Scientist: An arginine in a surface loop stands out at this site on the MaoC/PaaZ C-terminal domain-containing protein from Alicyclobacillus fastidiosus.

The target sequence is MRFHEYAVGTVYVTPTVIVPLEEIIAFAEQYDPQYFHVDEEKAKRGLFGGIVASGMHSVALLNAQWVKMGYFGDDILGGLGIEVSWSRPVYPGDEIYGEFQIAEKTKSPGGNAGVVTVELTGKKSDHKAFCQASMRVLVRV

The starting binder is SEREKERKKLLKELEELQDELDKLPEEGKKAPLHTPEGQKKYYELRAKQKETNRKIHQAYVALAEL

In silico complex, binder last:
């Protein structure tokens, strides 16, 4: 979608994905090898009482679903920034989905590009949120 | 024990903060987001979201100290 096609206030809902233990460990061994993401015995003694998904993994899963929905397509020029806060852990076997809202859009001074702000709320199958993110992307006019 | 009583208190506080955070997007829907009033509300609710998350993180810090 080009800049003018985004409607501020529109919410897109991703498909639900399951976060299996094996995938949690595989991702974390490569990208975030904290003991509470990879070692079941140590994680049991940790703050979360067991293995939890890396917060970066859960956001990446939802972002992948969002990108696959195809709204940015070839009209995205690049990511400018992302800010994330996590409010609940994600446990193995949890089902998660994302709500992506078009929160703001601002055309560049030259009028040849635009910045779209997308607010992500990551939710579990009971609709409780586990993360909140703000993403700024540059798109074609 | 006193430690277990404090843990239970912190876990309850944590749950209340998480539920409060979950409700913030619903409060923002009272004004259409594409309007100037909706945009002002959006920034106000973003600030509330950040403060509530700060309190959630402080509760996790307190739990870790037990």
């Amino acid at each position: 979608m080009r800049f003018h096609e985004y409607a501020v206030g529109t919410v897109y809902v991703t498909p639900t994905v399951i976060v299996p233990l094996e995938e949690i460990i595989a991702f974390a061994e490569q990208y975030d090898p904290q003991y509470f993401h990879v070692d079941e015995e140590k994680a049991k003694r940790g703050l979360f009482g067991g293995i939890v998904a890396s917060g970066m993994h859960s956001v990446a899963l939802l972002n992948a679903q969002w990108v696959k929905m195809g709204y940015f397509g070839d009209d995205i020029l690049g990511g400018l920034g992302i800010e994330v806060s996590w409010s609940r852990p994600v446990y193995p076997g949890d089902e998660i989905y994302g709500e992506f809202q078009i929160a703001e859009k601002t055309k560049s001074p030259g009028g040849n590009a635009g910045v779209v702000t997308v607010e992500l709320t990551g939710k579990k199958s009971d609709h409780k949120a586990f993360c909140q993110a703000s993403m700024r992307v540059l798109v074609r006019v | 024990s006193e430690r277990e009583k404090e843990r239970k208190k912190l876990l309850k506080e944590l749950e209340e903060l998480q539920d409060e955070l979950d409700k913030l997007p619903e409060e923002g829907k009272k004004a259409p987001l594409h309007t100037p009033e909706g945009q002002k509300k959006y920034y106000e609710l973003r600030a509330k979201q950040k403060e509530t998350n700060r309190k959630i993180h402080q509760a996790y810090v307190a739990l870790a100290e037990l």

How do they meet?

Colleague: That arginine, the target's Arg88, faces the binder's first helix, while the binder's loop and second helix lie against nearby strands and loops. Every structure and outcome here is a computer prediction, untested by experiment.

Scientist: In the binder's first helix, Gln18 hydrogen-bonds to the target's Ser87 backbone and leans on Arg88. In the second, Asn53 touches Ser85 and hydrogen-bonds to Gln132. Q18V/N53R: good idea or bad idea for binding?

Colleague: Bad idea; predicted binding drops, and the model cannot place this candidate reliably. Valine's side chain cannot hydrogen-bond, and arginine may be too long or charged here, but either mutation could be responsible.

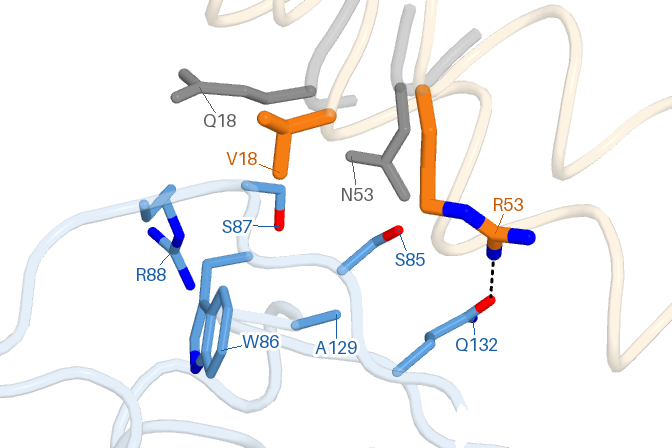
N53R and Q18V near the target's Ser85, Ser87, Arg88 and Gln132, with old side chains gray, new ones orange and target residues blue. The close-ups each come from a single predicted structure, whose polar contacts are dashed; the description keeps to bonds found in a majority of the models.

Scientist: The binder's Asp22, in the first helix, forms a salt bridge with Arg88 and hydrogen-bonds to the Ala129 backbone. Its Tyr42, in the second, touches Ala103 and hydrogen-bonds to Glu119. Tell me whether D22R/Y42F gains or loses affinity.

Colleague: It loses predicted affinity, with no dependable arrangement of the chains. Arg22 would probably repel Arg88, and phenylalanine lacks the hydroxyl for Glu119.

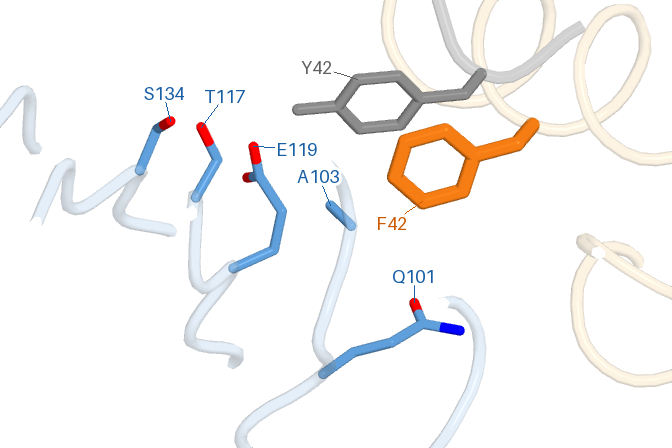
Y42F beside the target's Ala103 and Glu119.

Scientist: Leu33, in the binder's loop, rests against the target's Val8, Gly9, Gln101 and Ala103. Gln39, in the second helix, hydrogen-bonds to the Ala103 backbone. Would L33M/Q39R help or hurt?

Colleague: Help, by prediction, so both mutations enter the baseline, our best design so far. Met33 keeps leucine's contacts, though the binder's His34 eases off Val8. Arg39 keeps the backbone bond and adds a salt bridge with the target's Glu104, a plausible but unisolated source of the gain.

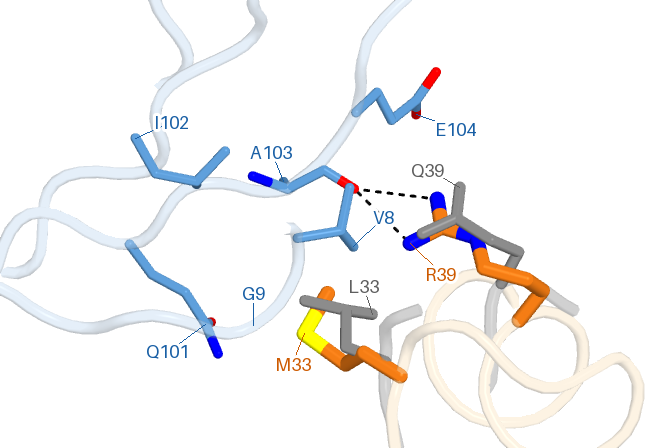
L33M and Q39R with the target's Val8, Gly9, Gln101, Ala103 and Glu104.

Scientist: The binder's Asp19 also pairs with Arg88, while its Leu63, near the second helix's end, just grazes the target's Leu47. Consider D19Y/L63F. Does it raise, lower or preserve binding?

Colleague: It lowers predicted binding. Tyr19 hardly reaches Arg88, and Phe63 settles against Leu47 while the binder's Tyr60 loses that contact. Giving up a salt bridge merely to trade hydrophobic contacts seems a poor exchange.

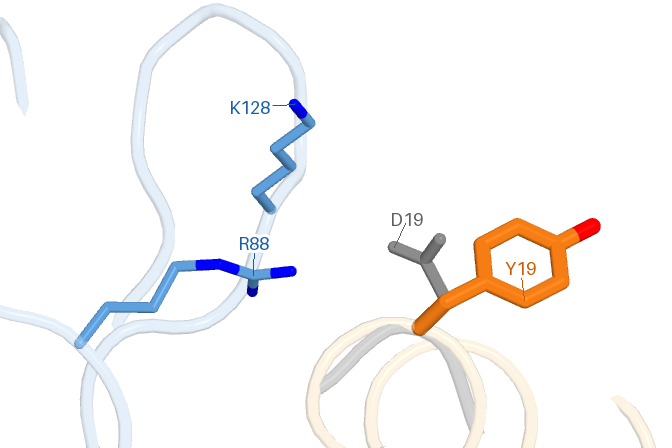
D19Y near the target's Arg88 and Lys128.

Scientist: Ile56, in the binder's second helix, lies against the target's Ser87, and Leu63 still skims Leu47. I56A/L63F: good idea or bad?

Colleague: Bad idea; predicted binding falls steeply, and the placement is uncertain. Alanine may leave a gap over Ser87, though Phe63 could share the blame.

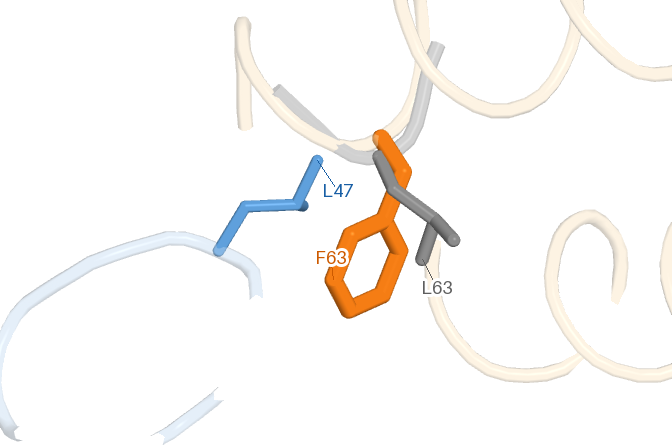
L63F beside the target's Leu47.

Scientist: Glu20, in the binder's first helix, has no lasting target contact, and Asn53 meets Ser85 and Gln132. Does E20K/N53M gain or lose affinity?

Colleague: It gains predicted affinity, and both mutations join the baseline. Lys20 stays clear, while Met53 spreads across the target's Ser85, Trp86, Ser87 and Gln132. The binder's Tyr60 gains a bond to the Ser87 backbone and Asp22 touches Lys128, though Leu21 and Gln49 leave Gln132 and Arg39 loses its salt bridge. A flexible, uncharged side chain probably suits this strand, but Lys20 may contribute.

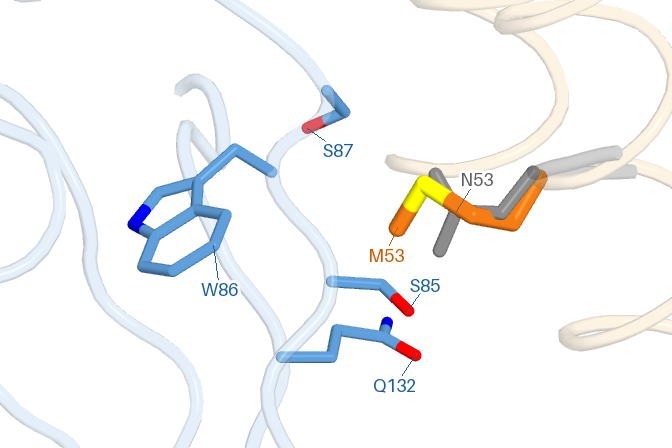
N53M against the target's Ser85, Trp86, Ser87 and Gln132.

Scientist: The binder's Glu26, in the first helix, has no consistent partner. Would E26D help or hurt?

Colleague: Neither, really; predicted binding is about the same. Aspartate keeps the charge and likewise finds no partner. The baseline retains Glu26.

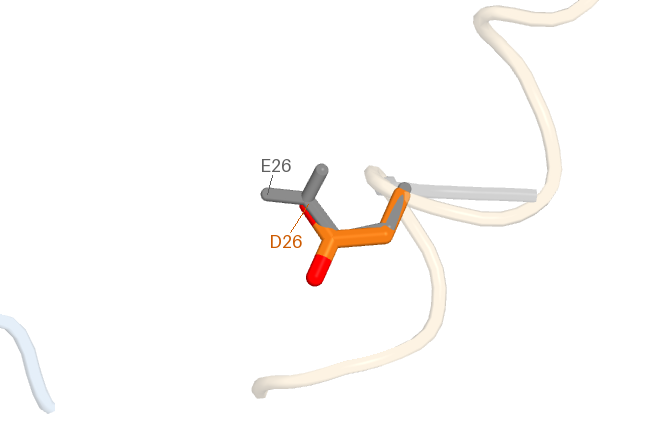
E26D, with no target residue close enough to draw.

Scientist: In the binder's second helix, His57 hydrogen-bonds to the target's Trp86 backbone and Ala64 brushes Leu47. Consider H57F/A64Q. What happens to binding?

Colleague: The prediction lowers it sharply. Phe57 only skims Ser85 and Trp86, and Gln64 remains marginal at Leu47. The likelier cause is losing histidine's ring nitrogens, leaving the backbone without its partner.

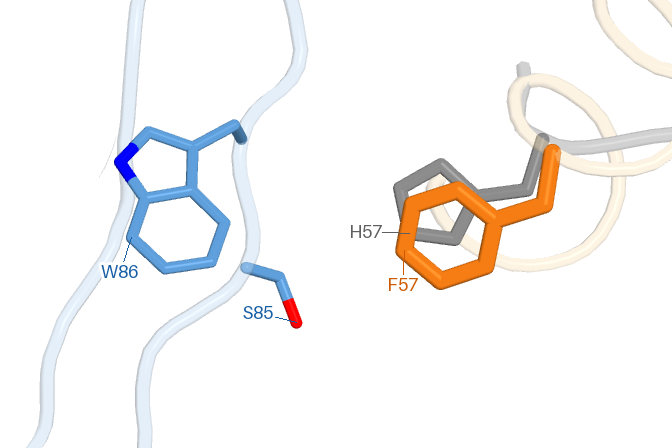
H57F near the target's Ser85 and Trp86.

Scientist: The binder's loop residue His34 grazes Val8, and Arg39 bonds to the Ala103 backbone. H34M/R39E: good idea or bad?

Colleague: Bad idea, with a large predicted drop. Neither new residue holds a contact, and the binder's Met33 slips off Gly9, Gln101 and Ala103. Glutamate cannot donate a hydrogen bond as glutamine and arginine can, and the target's Glu104 may repel it.

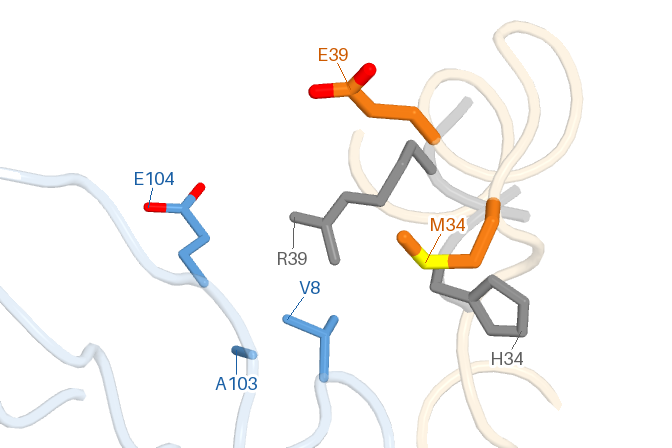
H34M and R39E near the target's Val8, Ala103 and Glu104.

Scientist: Tyr43, in the binder's second helix, hydrogen-bonds to Glu104, and Ala64 is just within reach of Leu47. Tell me whether Y43D/A64H gains or loses affinity.

Colleague: It loses predicted affinity. Asp43 makes no stable contact, and His64 adds little. The binder's Tyr42 loses its bond to Glu119, although Arg39 regains its bridge to Glu104. A short acid probably substitutes poorly for a long donor facing glutamate.

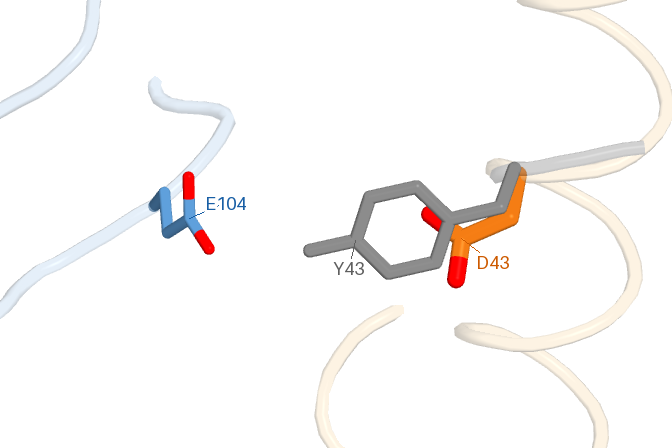
Y43D near the target's Glu104.

Scientist: The binder's Asp22 engages Arg88, Lys128 and the Ala129 backbone, while Arg46, in its second helix, pairs with Glu119. Would D22A/R46K help or hurt?

Colleague: Hurt, and badly, in the prediction. Lys46 keeps the salt bridge, but Ala22 retains only the touch on Lys128, and the binder's Asp19 switches from Arg88 to Lys128. Leaving Arg88 without its acids is the likelier explanation.

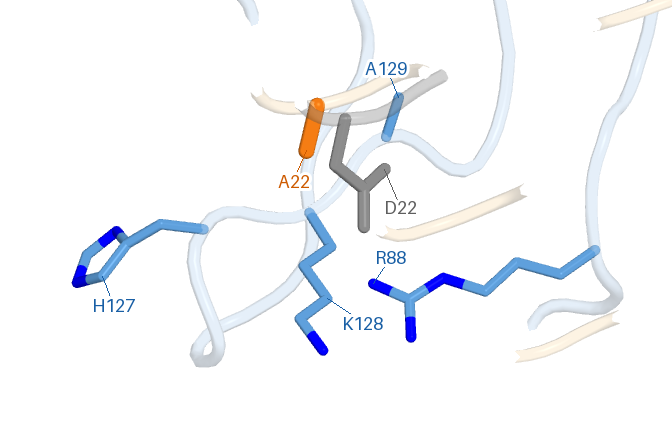
D22A with the target's Arg88, Lys128 and Ala129.

Scientist: Consider L63H alone, where the binder's leucine lightly meets Leu47. Does it raise, lower or preserve binding?

Colleague: It lowers predicted binding greatly, and no trustworthy placement emerges. Leucine's slight contact doesn't explain such a large effect.

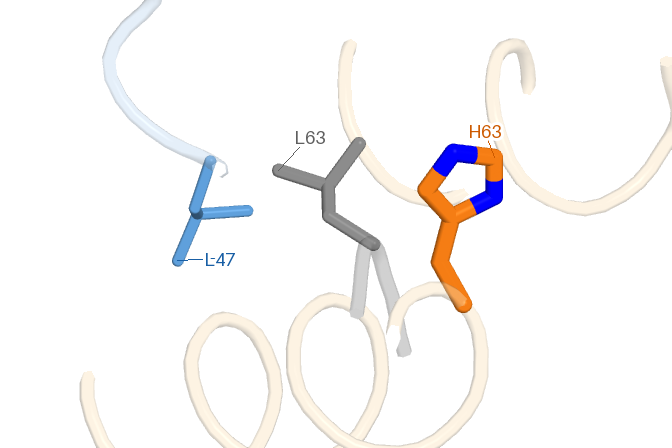
L63H near the target's Leu47, with the variant laid onto the baseline's pose.

Scientist: And L63Y, replacing that same lightly touching leucine: good idea or bad?

Colleague: Bad idea; predicted binding drops, even though Tyr63 makes fuller contact with Leu47. Every ring tried here accompanies a loss, perhaps because leucine better supports the helix.

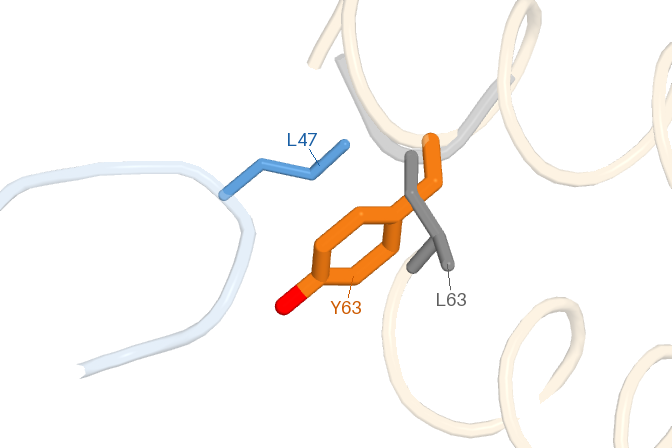
L63Y beside the target's Leu47.

Scientist: Pro25, in the binder's first helix, makes no persistent target contact. Does P25L gain or lose affinity?

Colleague: It gains a great deal of predicted affinity and becomes the baseline. Leu25 nestles against the target's Gln132. The binder's Glu26 now bridges to Lys123, despite nearing the like-charged Glu99, and its Lys29 reaches Glu99. Meanwhile Asp22 leaves Lys128, and Met33 leaves Gln101 and Ala103. Proline lacks the backbone NH for helical hydrogen bonding, so leucine may regularize this stretch as well as filling space.

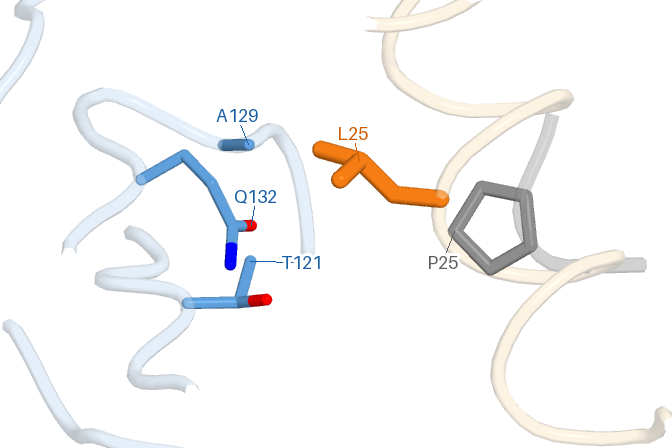
P25L with the target's Thr121, Ala129 and Gln132.

Scientist: Lys9, early in the binder's first helix, has no regular contact with the target. Would K9R help or hurt?

Colleague: Neither, really; predicted binding holds steady. Arginine keeps the charge and also stays out of the interface, so the baseline keeps Lys9.

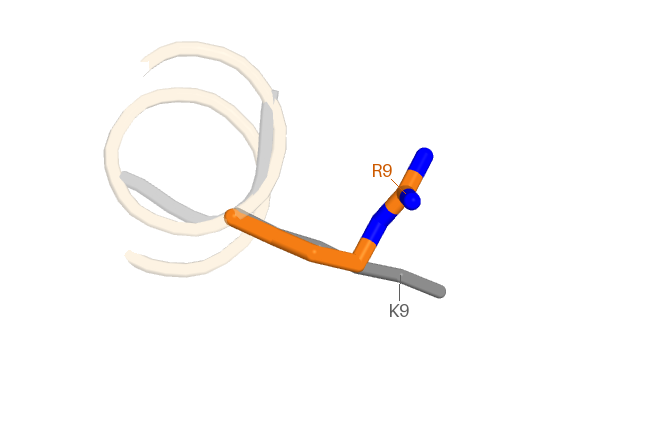
K9R, with no target residue near enough to show.

Scientist: The binder's Gln18 bonds to the Ser87 backbone and touches Arg88, while Gly28, late in the first helix, grazes Gln101. Consider Q18D/G28Y. Which way does binding go?

Colleague: Far down, as predicted by the model. Asp18 touches Arg88 but loses the backbone bond, and Tyr28 lies against Glu119. The binder's Asp19 and Asp22 both lose Arg88, Asp19 turns to Lys128, and Lys29 loses its close fit with Glu99. The missing amide or the added bulk could be shifting the helix.

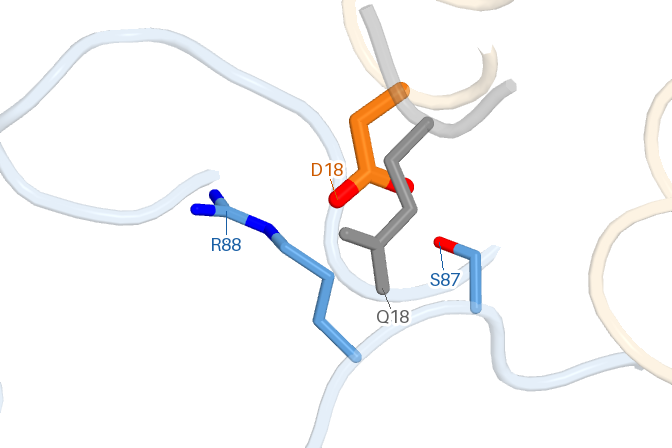
Q18D near the target's Ser87 and Arg88.

Scientist: Which design comes out best overall?

Colleague: The one carrying E20K/P25L/L33M/Q39R/N53M. It is predicted to bind far better than the start, with a confidently modelled interface.

Its sequence is SEREKERKKLLKELEELQDKLDKLLEEGKKAPMHTPEGRKKYYELRAKQKETMRKIHQAYVALAEL

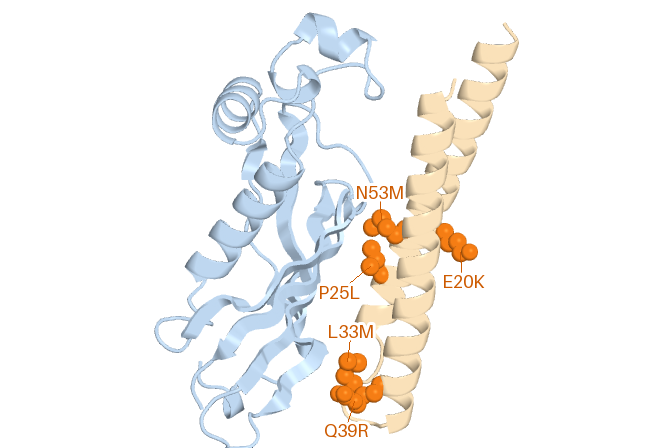
The final complex, with the target pale blue, the binder pale orange and side chains that differ from the start as orange spheres.

Scientist: So what does this target want from a binder?

Colleague: The predictions favor acids at binder positions 19 and 22 for the target's Arg88, and hydrogen-bonding side chains, Gln18, His57 and Tyr60, for the backbone of Trp86 and Ser87. They favor hydrophobic cover from Met53 and Ile56 over Ser85 through Ser87, from Met33 over Val8 and Gly9, and from Leu25 over Gln132, the only gain traced to a single mutation.

The target's acids are best met by donors or positive charges: Tyr43 for Glu104, Arg46 for Glu119, and Lys29 for Glu99, with Lys29 also bonding to Thr121. The binder's Glu26 pairs with the target's Lys123. Arg39 is carried along, but has no steady contact in the final model.

The predictions argue against proline at binder position 25 and rings at 63. With less certainty, since these mutations come in pairs, they also discourage stripping the acids from Arg88, removing the backbone's hydrogen-bond partners, shrinking Ile56, or putting acids at 39 or 43 near Glu104.